Student: What is the starting design, and how does it sit on its target?

Tutor: It is a 72-residue helical minibinder against UPF0637 protein B4135_2795 from Bacillales, possibly one domain of it. All structures and binding effects here are model predictions, and experiments might disagree.

Target: MEFQGFADEDFEVFHIGGLEKRMEGIRARIQPKFRALGEKLAPRLSHMTGEEMFLHIAKHARRKVNPPADTWLALSVDKRGYKKMPHFQVGLFDDRVFIWLAYINELENKRRFGEKLLENLKMIKETVPGDFVVSADHTKKEGTFLREADLQKMLERFVGVKKEEFLLGKYIHRGDPVLHKGKELEKIIVETFETLVPVYRASFS

Starting binder: GEAEHQRLFKRLVHELRASPSVSEEVGVEATANLIEIGELYRAGEITQAEANRRMREHVASVLRIEAILNGV

Modelled complex:
Amino acid sequence: MEFQGFADEDFEVFHIGGLEKRMEGIRARIQPKFRALGEKLAPRLSHMTGEEMFLHIAKHARRKVNPPADTWLALSVDKRGYKKMPHFQVGLFDDRVFIWLAYINELENKRRFGEKLLENLKMIKETVPGDFVVSADHTKKEGTFLREADLQKMLERFVGVKKEEFLLGKYIHRGDPVLHKGKELEKIIVETFETLVPVYRASFS
Amino acid sequence: GEAEHQRLFKRLVHELRASPSVSEEVGVEATANLIEIGELYRAGEITQAEANRRMREHVASVLRIEAILNGV
């Protein structure tokens, strides 16, 4: 299946009431698009990083009551899961696409990765455009432009506080025409990952 | 096992990236082929020795042909 981008109806899935009905919408409309996109992204990201990147699609399997407010694909070196390693994401909330390099709270060796990111603050600020977004919580829409963030303080909290996360990337808001242009959107995602790969690599050093 | 597969994968992708004759797009295509070979290995359809042989031969062929075509 060729990736053709996201339709307005894809974002409306997050307005379907009830866990089971929303999951039907996610599986029917969004997950096939994530498979198509992920099949294009995995070899490209593998080539960029020099490591084999495995595609994962969020299953939301542990939810019993509350329907998910977002969903995503993840690309990780870990073929069994993605949460315990630094990874790349493309996902949706009801009002935007997000594109992340993600260090979530389940990350193994979180302190070590955070310390490496702190050692590379200058490189990060020089490499990543200031209009990229940083976030401390993957479950929330709040994010700060990199140029406005206290990145040192954010990463110190990431290192020192178990629940703190670090996500760096971009939003593309619902209504942007590029969302309907699969090749152009794919190109933006690839370019975003390409910008973030040096940060990813530095965190492993 | 899988660790040895990933070591070879990493080495071969590095060779593709280091070559002045191999464009980014050709490198991505070659990397996709290595991923497919890895899938066969993980599915038990080929042995690790056979996967290693196919991966090495594919990259050697890409490097040789692209050097001829692009004059480096």
């Amino acid at each position: 299946m060729e990736f053709q981008g996201f339709a307005d109806e894809d974002f409306e899935v997050f307005h379907i009431g009830g866990l089971e009905k929303r999951m039907e919408g996610i599986r029917a409309r969004i997950q096939p698009k994530f498979r198509a996109l992920g099949e294009k992204l995995a070899p490209r990201l593998s080539h960029m990083t020099g490591e084999e990147m495995f595609l994962h699609i969020a299953k939301h399997a542990r939810r019993k009551v509350n329907p998910p407010a977002d969903t995503w694909l993840a690309l990780s070196v870990d073929k069994r899961g993605y949460k315990k390693m630094p990874h790349f994401q493309v996902g949706l909330f009801d009002d935007r696409v997000f594109i992340w390099l993600a260090y979530i709270n389940e990350l193994e060796n979180k302190r070590r990765f955070g310390e490496k990111l702190l050692e590379n603050l200058k490189m990060i600020k020089e490499t990543v455009p200031g209009d990229f977004v940083v976030s401390a919580d993957h479950t929330k829409k709040e994010g700060t432009f990199l140029r406005e963030a206290d990145l040192q303080k954010m990463l110190e909290r990431f290192v020192g506080v178990k629940k703190e996360e670090f996500l760096l990337g971009k939003y593309i808001h619902r209504g942007d025409p590029v969302l309907h242009k699969g090749k152009e959107l794919e190109k933006i995602i690839v370019e975003t990952f390409e910008t973030l790969v040096p940060v990813y690599r530095a965190s492993f050093s | 096992g899988e660790a040895e597969h990933q070591r070879l994968f990493k080495r071969l992708v590095h060779e593709l990236r280091a070559s002045p004759s191999v464009s980014e797009e050709v490198g991505v295509e070659a990397t996709a082929n290595l991923i497919e070979i890895g899938e066969l290995y993980r599915a038990g359809e080929i042995t690790q020795a056979e996967a290693n042989r196919r991966m090495r031969e594919h990259v050697a062929s890409v490097l040789r042909i692209e050097a001829i075509l692009n004059g480096v």

The binder's first two helices lie against a target helix bearing Pro43, Arg44, Ser46 and His47, and the following loop with Glu51 and Glu52.

Student: The first step puts serine in place of the binder's Thr47, a loop residue with no steady target contact. True or false: predicted binding is weaker than the starting design's.

Tutor: True, and the binder has no reliable pose. Contacts don't explain this; the starting pose may be easily upset.

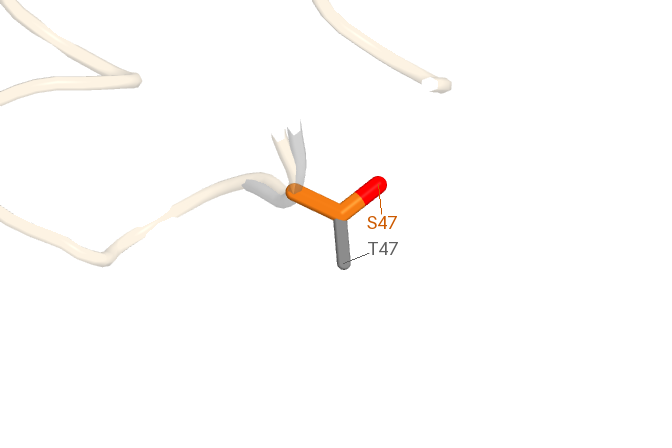
Serine in place of Thr47, overlaid on the earlier pose, with the old side chain gray, the new orange, and no target residues (blue in later close-ups) near enough to draw. Each close-up shows one of several predicted models, with close polar atoms joined by dashes; only those that persist from model to model count as bonds in the text.

Student: In helix 2, Thr31 touches target Ser46 and hydrogen-bonds to His47, while Arg42 salt-bridges to target Glu52 and rests against Phe54. Do asparagine in place of Thr31 and tyrosine in place of Arg42 leave binding unchanged?

Tutor: No, predicted binding goes down, and the pose is uncertain. Tyrosine cannot form that salt bridge, but either swap could be responsible.

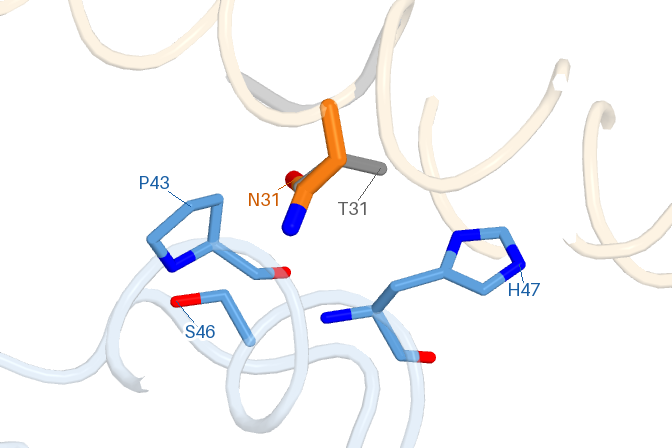
Asparagine in place of Thr31, overlaid on the earlier pose beside target Pro43, Ser46 and His47.

Student: In helix 1, Gln6 hydrogen-bonds to target Glu52, and Phe9 lies against Ser46, Glu51 and Glu52. What happens with leucine in place of each?

Tutor: Binding probably deteriorates, with no dependable pose modelled. A hydrogen-bonding group and a broad ring go together, so their effects can't be separated.

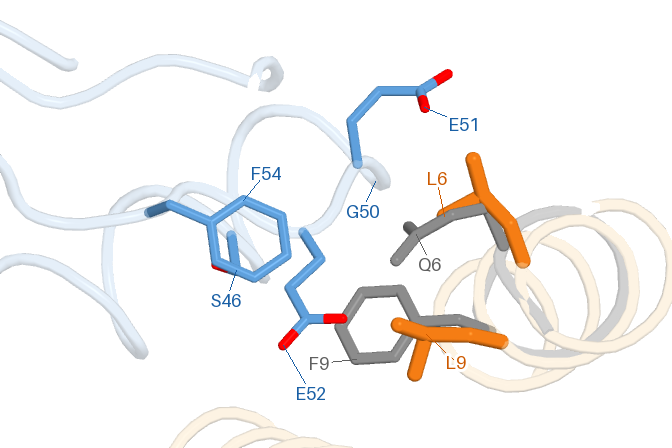
Leucines in place of Gln6 and Phe9, overlaid on the earlier pose near target Ser46, Glu51 and Glu52.

Student: Take alanine in place of Arg42 alone, the partner of target Glu52 and Phe54. True or false: it binds less tightly.

Tutor: True in the prediction, and the pose is again unsettled. Alanine has neither charge nor reach, which suggests that arginine's contacts matter.

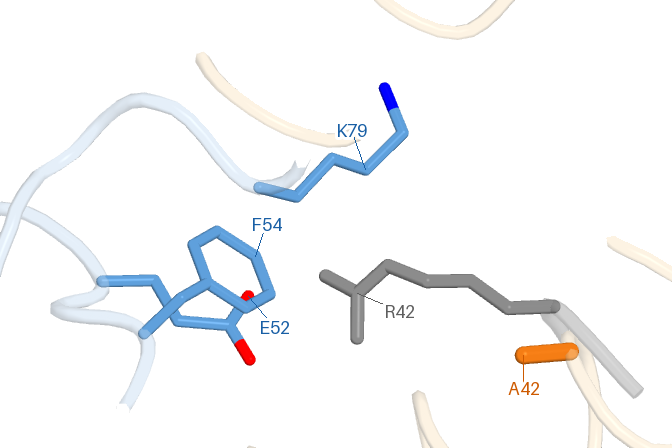
Alanine in place of Arg42, overlaid on the earlier pose near target Glu52, Phe54 and Lys79.

Student: Ile35, in helix 2, nestles against target Pro43 and Glu52. Does asparagine in place of Ile35 leave binding unchanged?

Tutor: No, computed binding falls, without a trustworthy pose. A polar amide probably suits proline's nonpolar ring less well. The starting design remains the current lead.

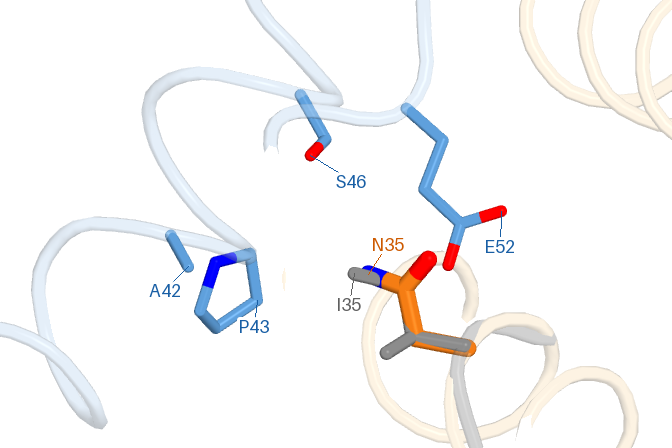
Asparagine in place of Ile35, overlaid on the earlier pose near target Ala42, Pro43, Ser46 and Glu52.

Student: What happens with glutamine in place of Val72, the binder's final residue, which has no lasting target contact?

Tutor: Binding probably improves, and this becomes the current lead. Gln72 makes no steady contact either, and the binder's Lys10 stops nestling against target Glu51, so contacts don't explain the gain.

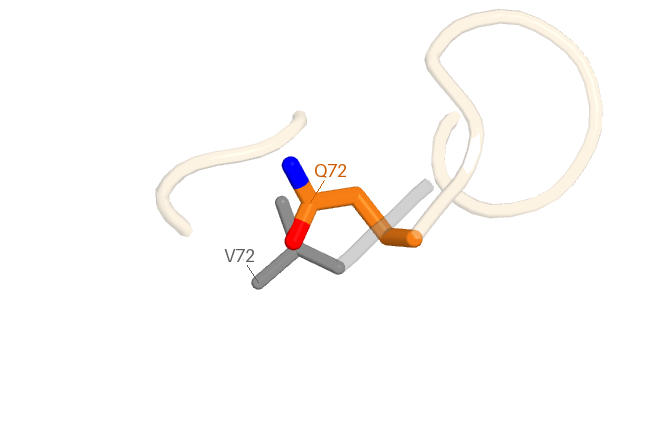
Glutamine in place of Val72, with no target residue close enough to draw.

Student: Gly27, in helix 2, hydrogen-bonds through its backbone to target His47. True or false: asparagine in place of Gly27 binds less tightly than the current lead.

Tutor: True, predicted binding is much weaker, and no convincing pose emerges. Glycine probably lets the helix approach His47 more closely than asparagine allows.

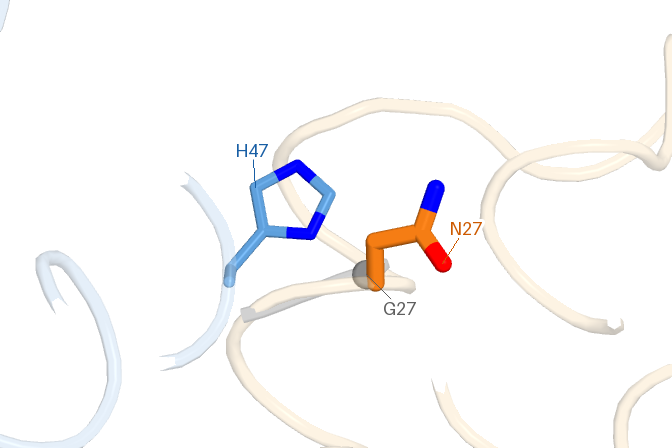
Asparagine in place of Gly27, beside target His47.

Student: Glu24, in helix 2, sits near the like-charged target Glu194. Does valine in place of Glu24 leave binding unchanged?

Tutor: No, predicted binding goes up greatly, and the swap is kept. Val24 only grazes target Arg44 and His47, and the binder's Thr31 loses its hydrogen bond to His47. Relief of charge repulsion might contribute, but one comparison cannot establish that.

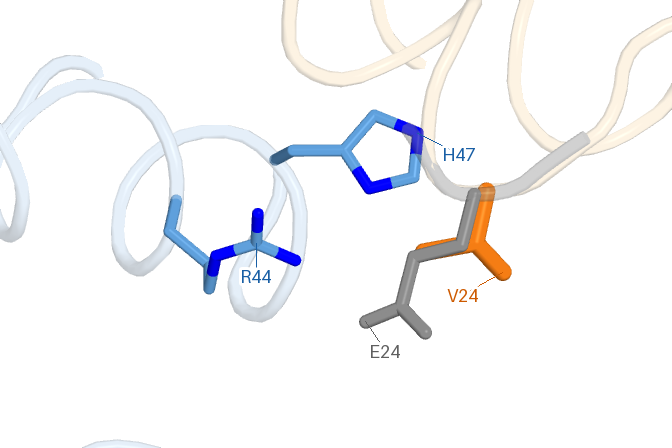
Valine in place of Glu24, near target Arg44 and His47.

Student: What happens with glutamate in place of Ser61, a helix 3 residue without steady target contact?

Tutor: Binding probably improves, so this is carried forward. Glu61 doesn't engage the target either, leaving the gain unexplained by contacts.

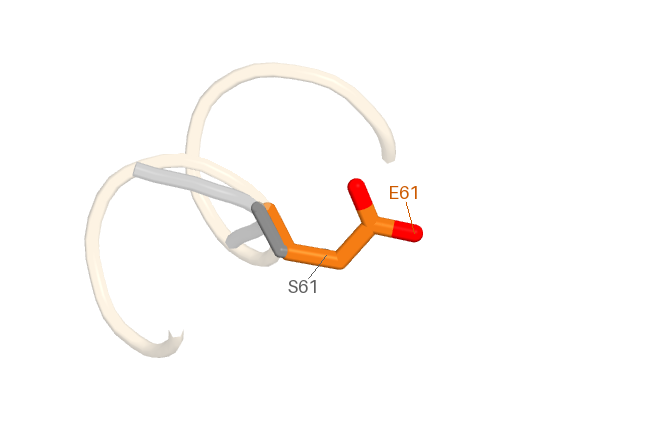
Glutamate in place of Ser61, with no target residue in drawing range.

Student: Neither Glu39 in helix 2 nor Arg56 in helix 3 holds a target contact. True or false: arginine in place of Glu39 with glutamate in place of Arg56 weakens binding.

Tutor: False; it is predicted to bind more tightly, and both join the current lead. Neither gains a steady contact. Rearranged charges might stabilize the binder, but neither swap can take individual credit.

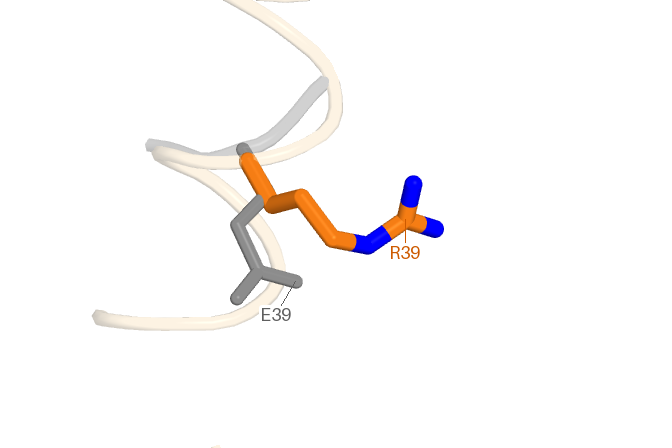
Arginine in place of Glu39, with no target residue near enough to show.

Student: Glu2, in helix 1, is near the like-charged target Glu52, and Phe9 covers Ser46, Glu51 and Glu52. Do arginine in place of Glu2 and leucine in place of Phe9 leave binding unchanged?

Tutor: No, computed binding drops sharply. Arg2 finds no steady partner, and Leu9 merely brushes target Gly50, Glu51 and Glu52. The binder's Gln6 and Arg17 lose hydrogen bonds, although Gly27 and Thr31 regain theirs to target His47. Losing the ring may loosen helix 1, but Arg2 could contribute.

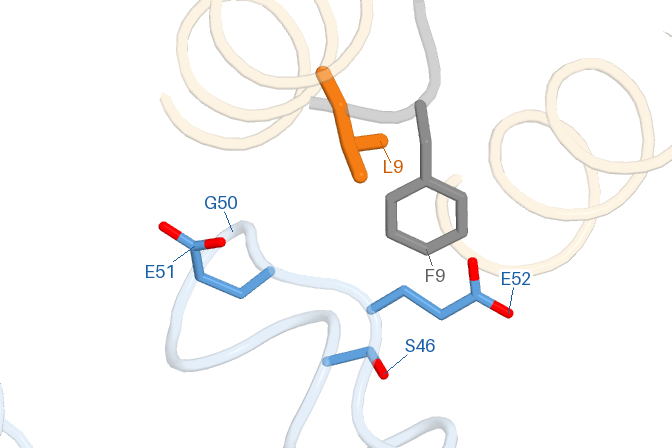
Leucine in place of Phe9, near target Ser46, Gly50, Glu51 and Glu52.

Student: Val24 lightly touches target Arg44 and His47. What happens with glutamate back in place of Val24?

Tutor: Binding probably stays level, and the current lead keeps valine. Glu24 is near target Glu194 again but salt-bridges to Arg44, and the binder's Gly27 and Thr31 hydrogen-bond to His47. These may offset any repulsion, so valine's earlier advantage seems to depend on the rest of the design.

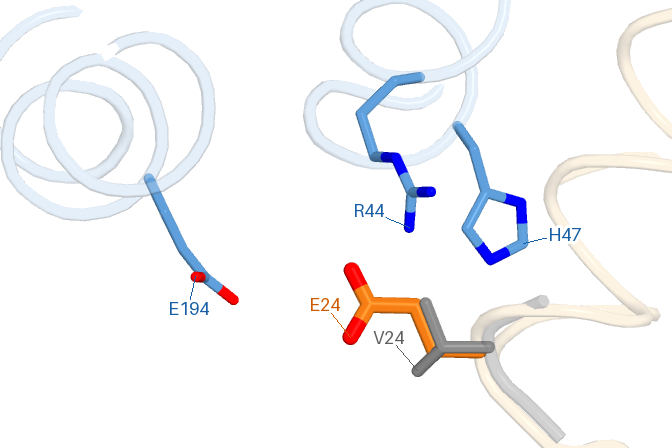
Glutamate in place of Val24, near target Arg44, His47 and Glu194.

Student: True or false: threonine in place of Val24, at that same light contact, binds less tightly.

Tutor: False; predicted binding is roughly equal, and valine stays. Similarly shaped threonine also skims target Arg44 and His47, suggesting a tolerant edge position.

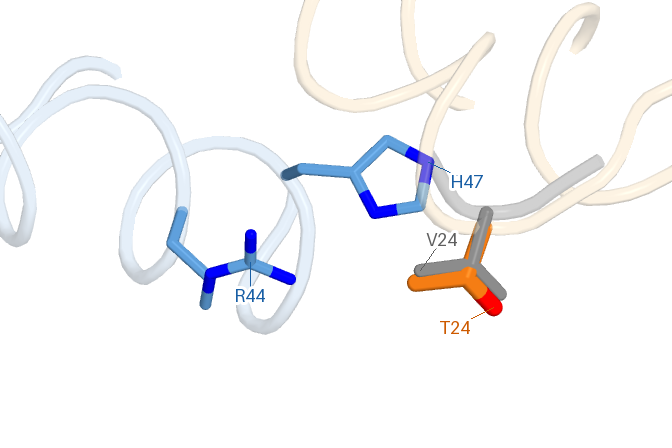
Threonine in place of Val24, near target Arg44 and His47.

Student: Does serine in place of Phe9, the ring over target Ser46, Glu51 and Glu52, leave binding unchanged?

Tutor: No, predicted binding falls steeply. Ser9 holds no target contact, though the binder's Thr31 recovers its hydrogen bond to His47. This lone swap suggests that the ring's broad surface matters, consistent with both variants carrying Leu9.

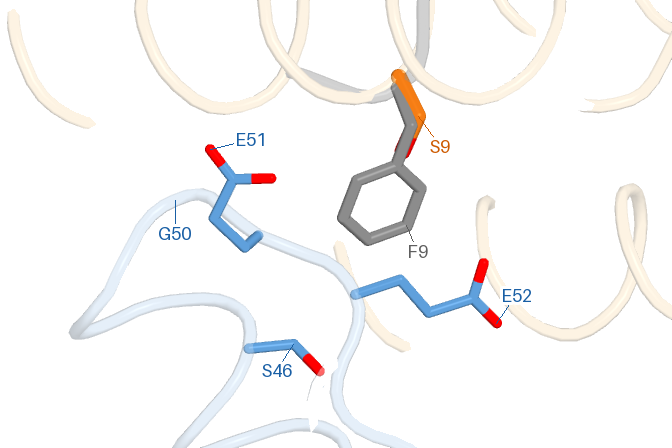
Serine in place of Phe9, near target Ser46, Gly50, Glu51 and Glu52.

Student: What happens with phenylalanine in place of Ile35, which rests against target Pro43 and Glu52?

Tutor: Binding probably deteriorates a great deal. Phe35 additionally reaches target Ala42 and Ser46, but the binder's Gln6 loses its bond to Glu52, Val28 leaves Pro43, and Thr31 leaves Ser46. The binder's Arg42 also nears the like-charged target Lys79. The ring may wedge the surfaces apart; with the asparagine result, this suggests both size and polarity matter.

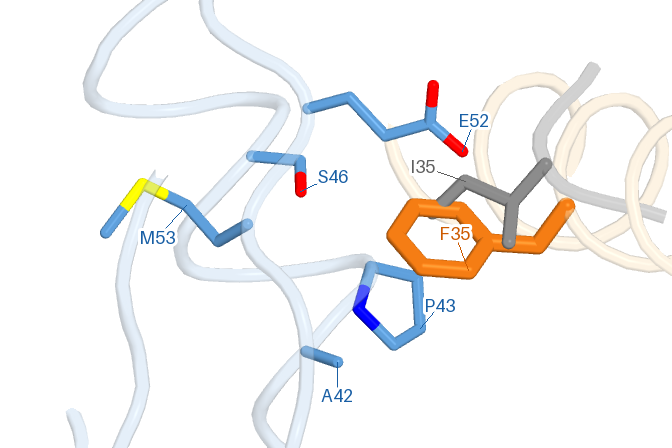
Phenylalanine in place of Ile35, among target Ala42, Pro43, Ser46 and Glu52.

Student: Arg17, in helix 1, leans on target His47 and hydrogen-bonds to the backbone of His47 and Met48, near the like-charged Arg201. Ala32, in helix 2, touches target Pro43. True or false: glycine in place of Arg17 with asparagine in place of Ala32 binds less tightly.

Tutor: True, as modelled, so neither is kept. Gly17 hardly reaches His47, Asn32 still meets Pro43, and Thr31 regains its hydrogen bond. Losing arginine's bonds is a plausible cause, though the swaps aren't separated.

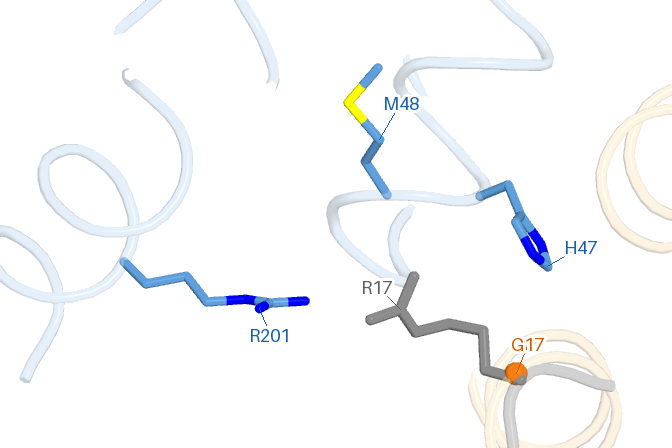
Glycine in place of Arg17, near target His47, Met48 and Arg201.

Student: Which design is best overall?

Tutor: The one carrying Val24, Arg39, Glu56, Glu61 and Gln72, with a confidently modelled interface and far better predicted binding than the start.

Final binder: GEAEHQRLFKRLVHELRASPSVSVEVGVEATANLIEIGRLYRAGEITQAEANRRMEEHVAEVLRIEAILNGQ

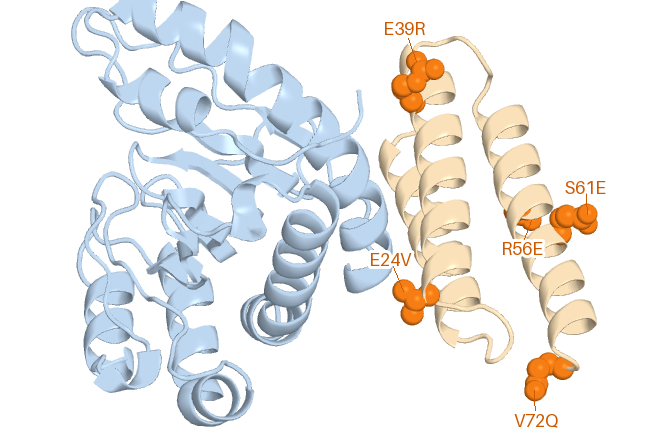
The final complex, with the target pale blue, the binder pale orange and the changed side chains as orange spheres.

Student: So what does this target want from a binder?

Tutor: The predictions favor keeping the original interface, since the gains came at its edge or away from it. That means aromatic Phe9 over target Ser46, Glu51 and Glu52, medium-sized nonpolar Ile35 against Pro43, tiny Gly27 beside His47, and long, positive Arg42 reaching Glu52. The binder's Gln6, Arg17 and Thr31 seem worth keeping too, though they were changed only in pairs. Position 24 accepts valine, threonine or glutamate in the improved design.

The predictions argue against shrinking binder position 9, enlarging 27, removing the arginine at 42, or putting an amide or a bulky ring at 35, even one that touches more of the target.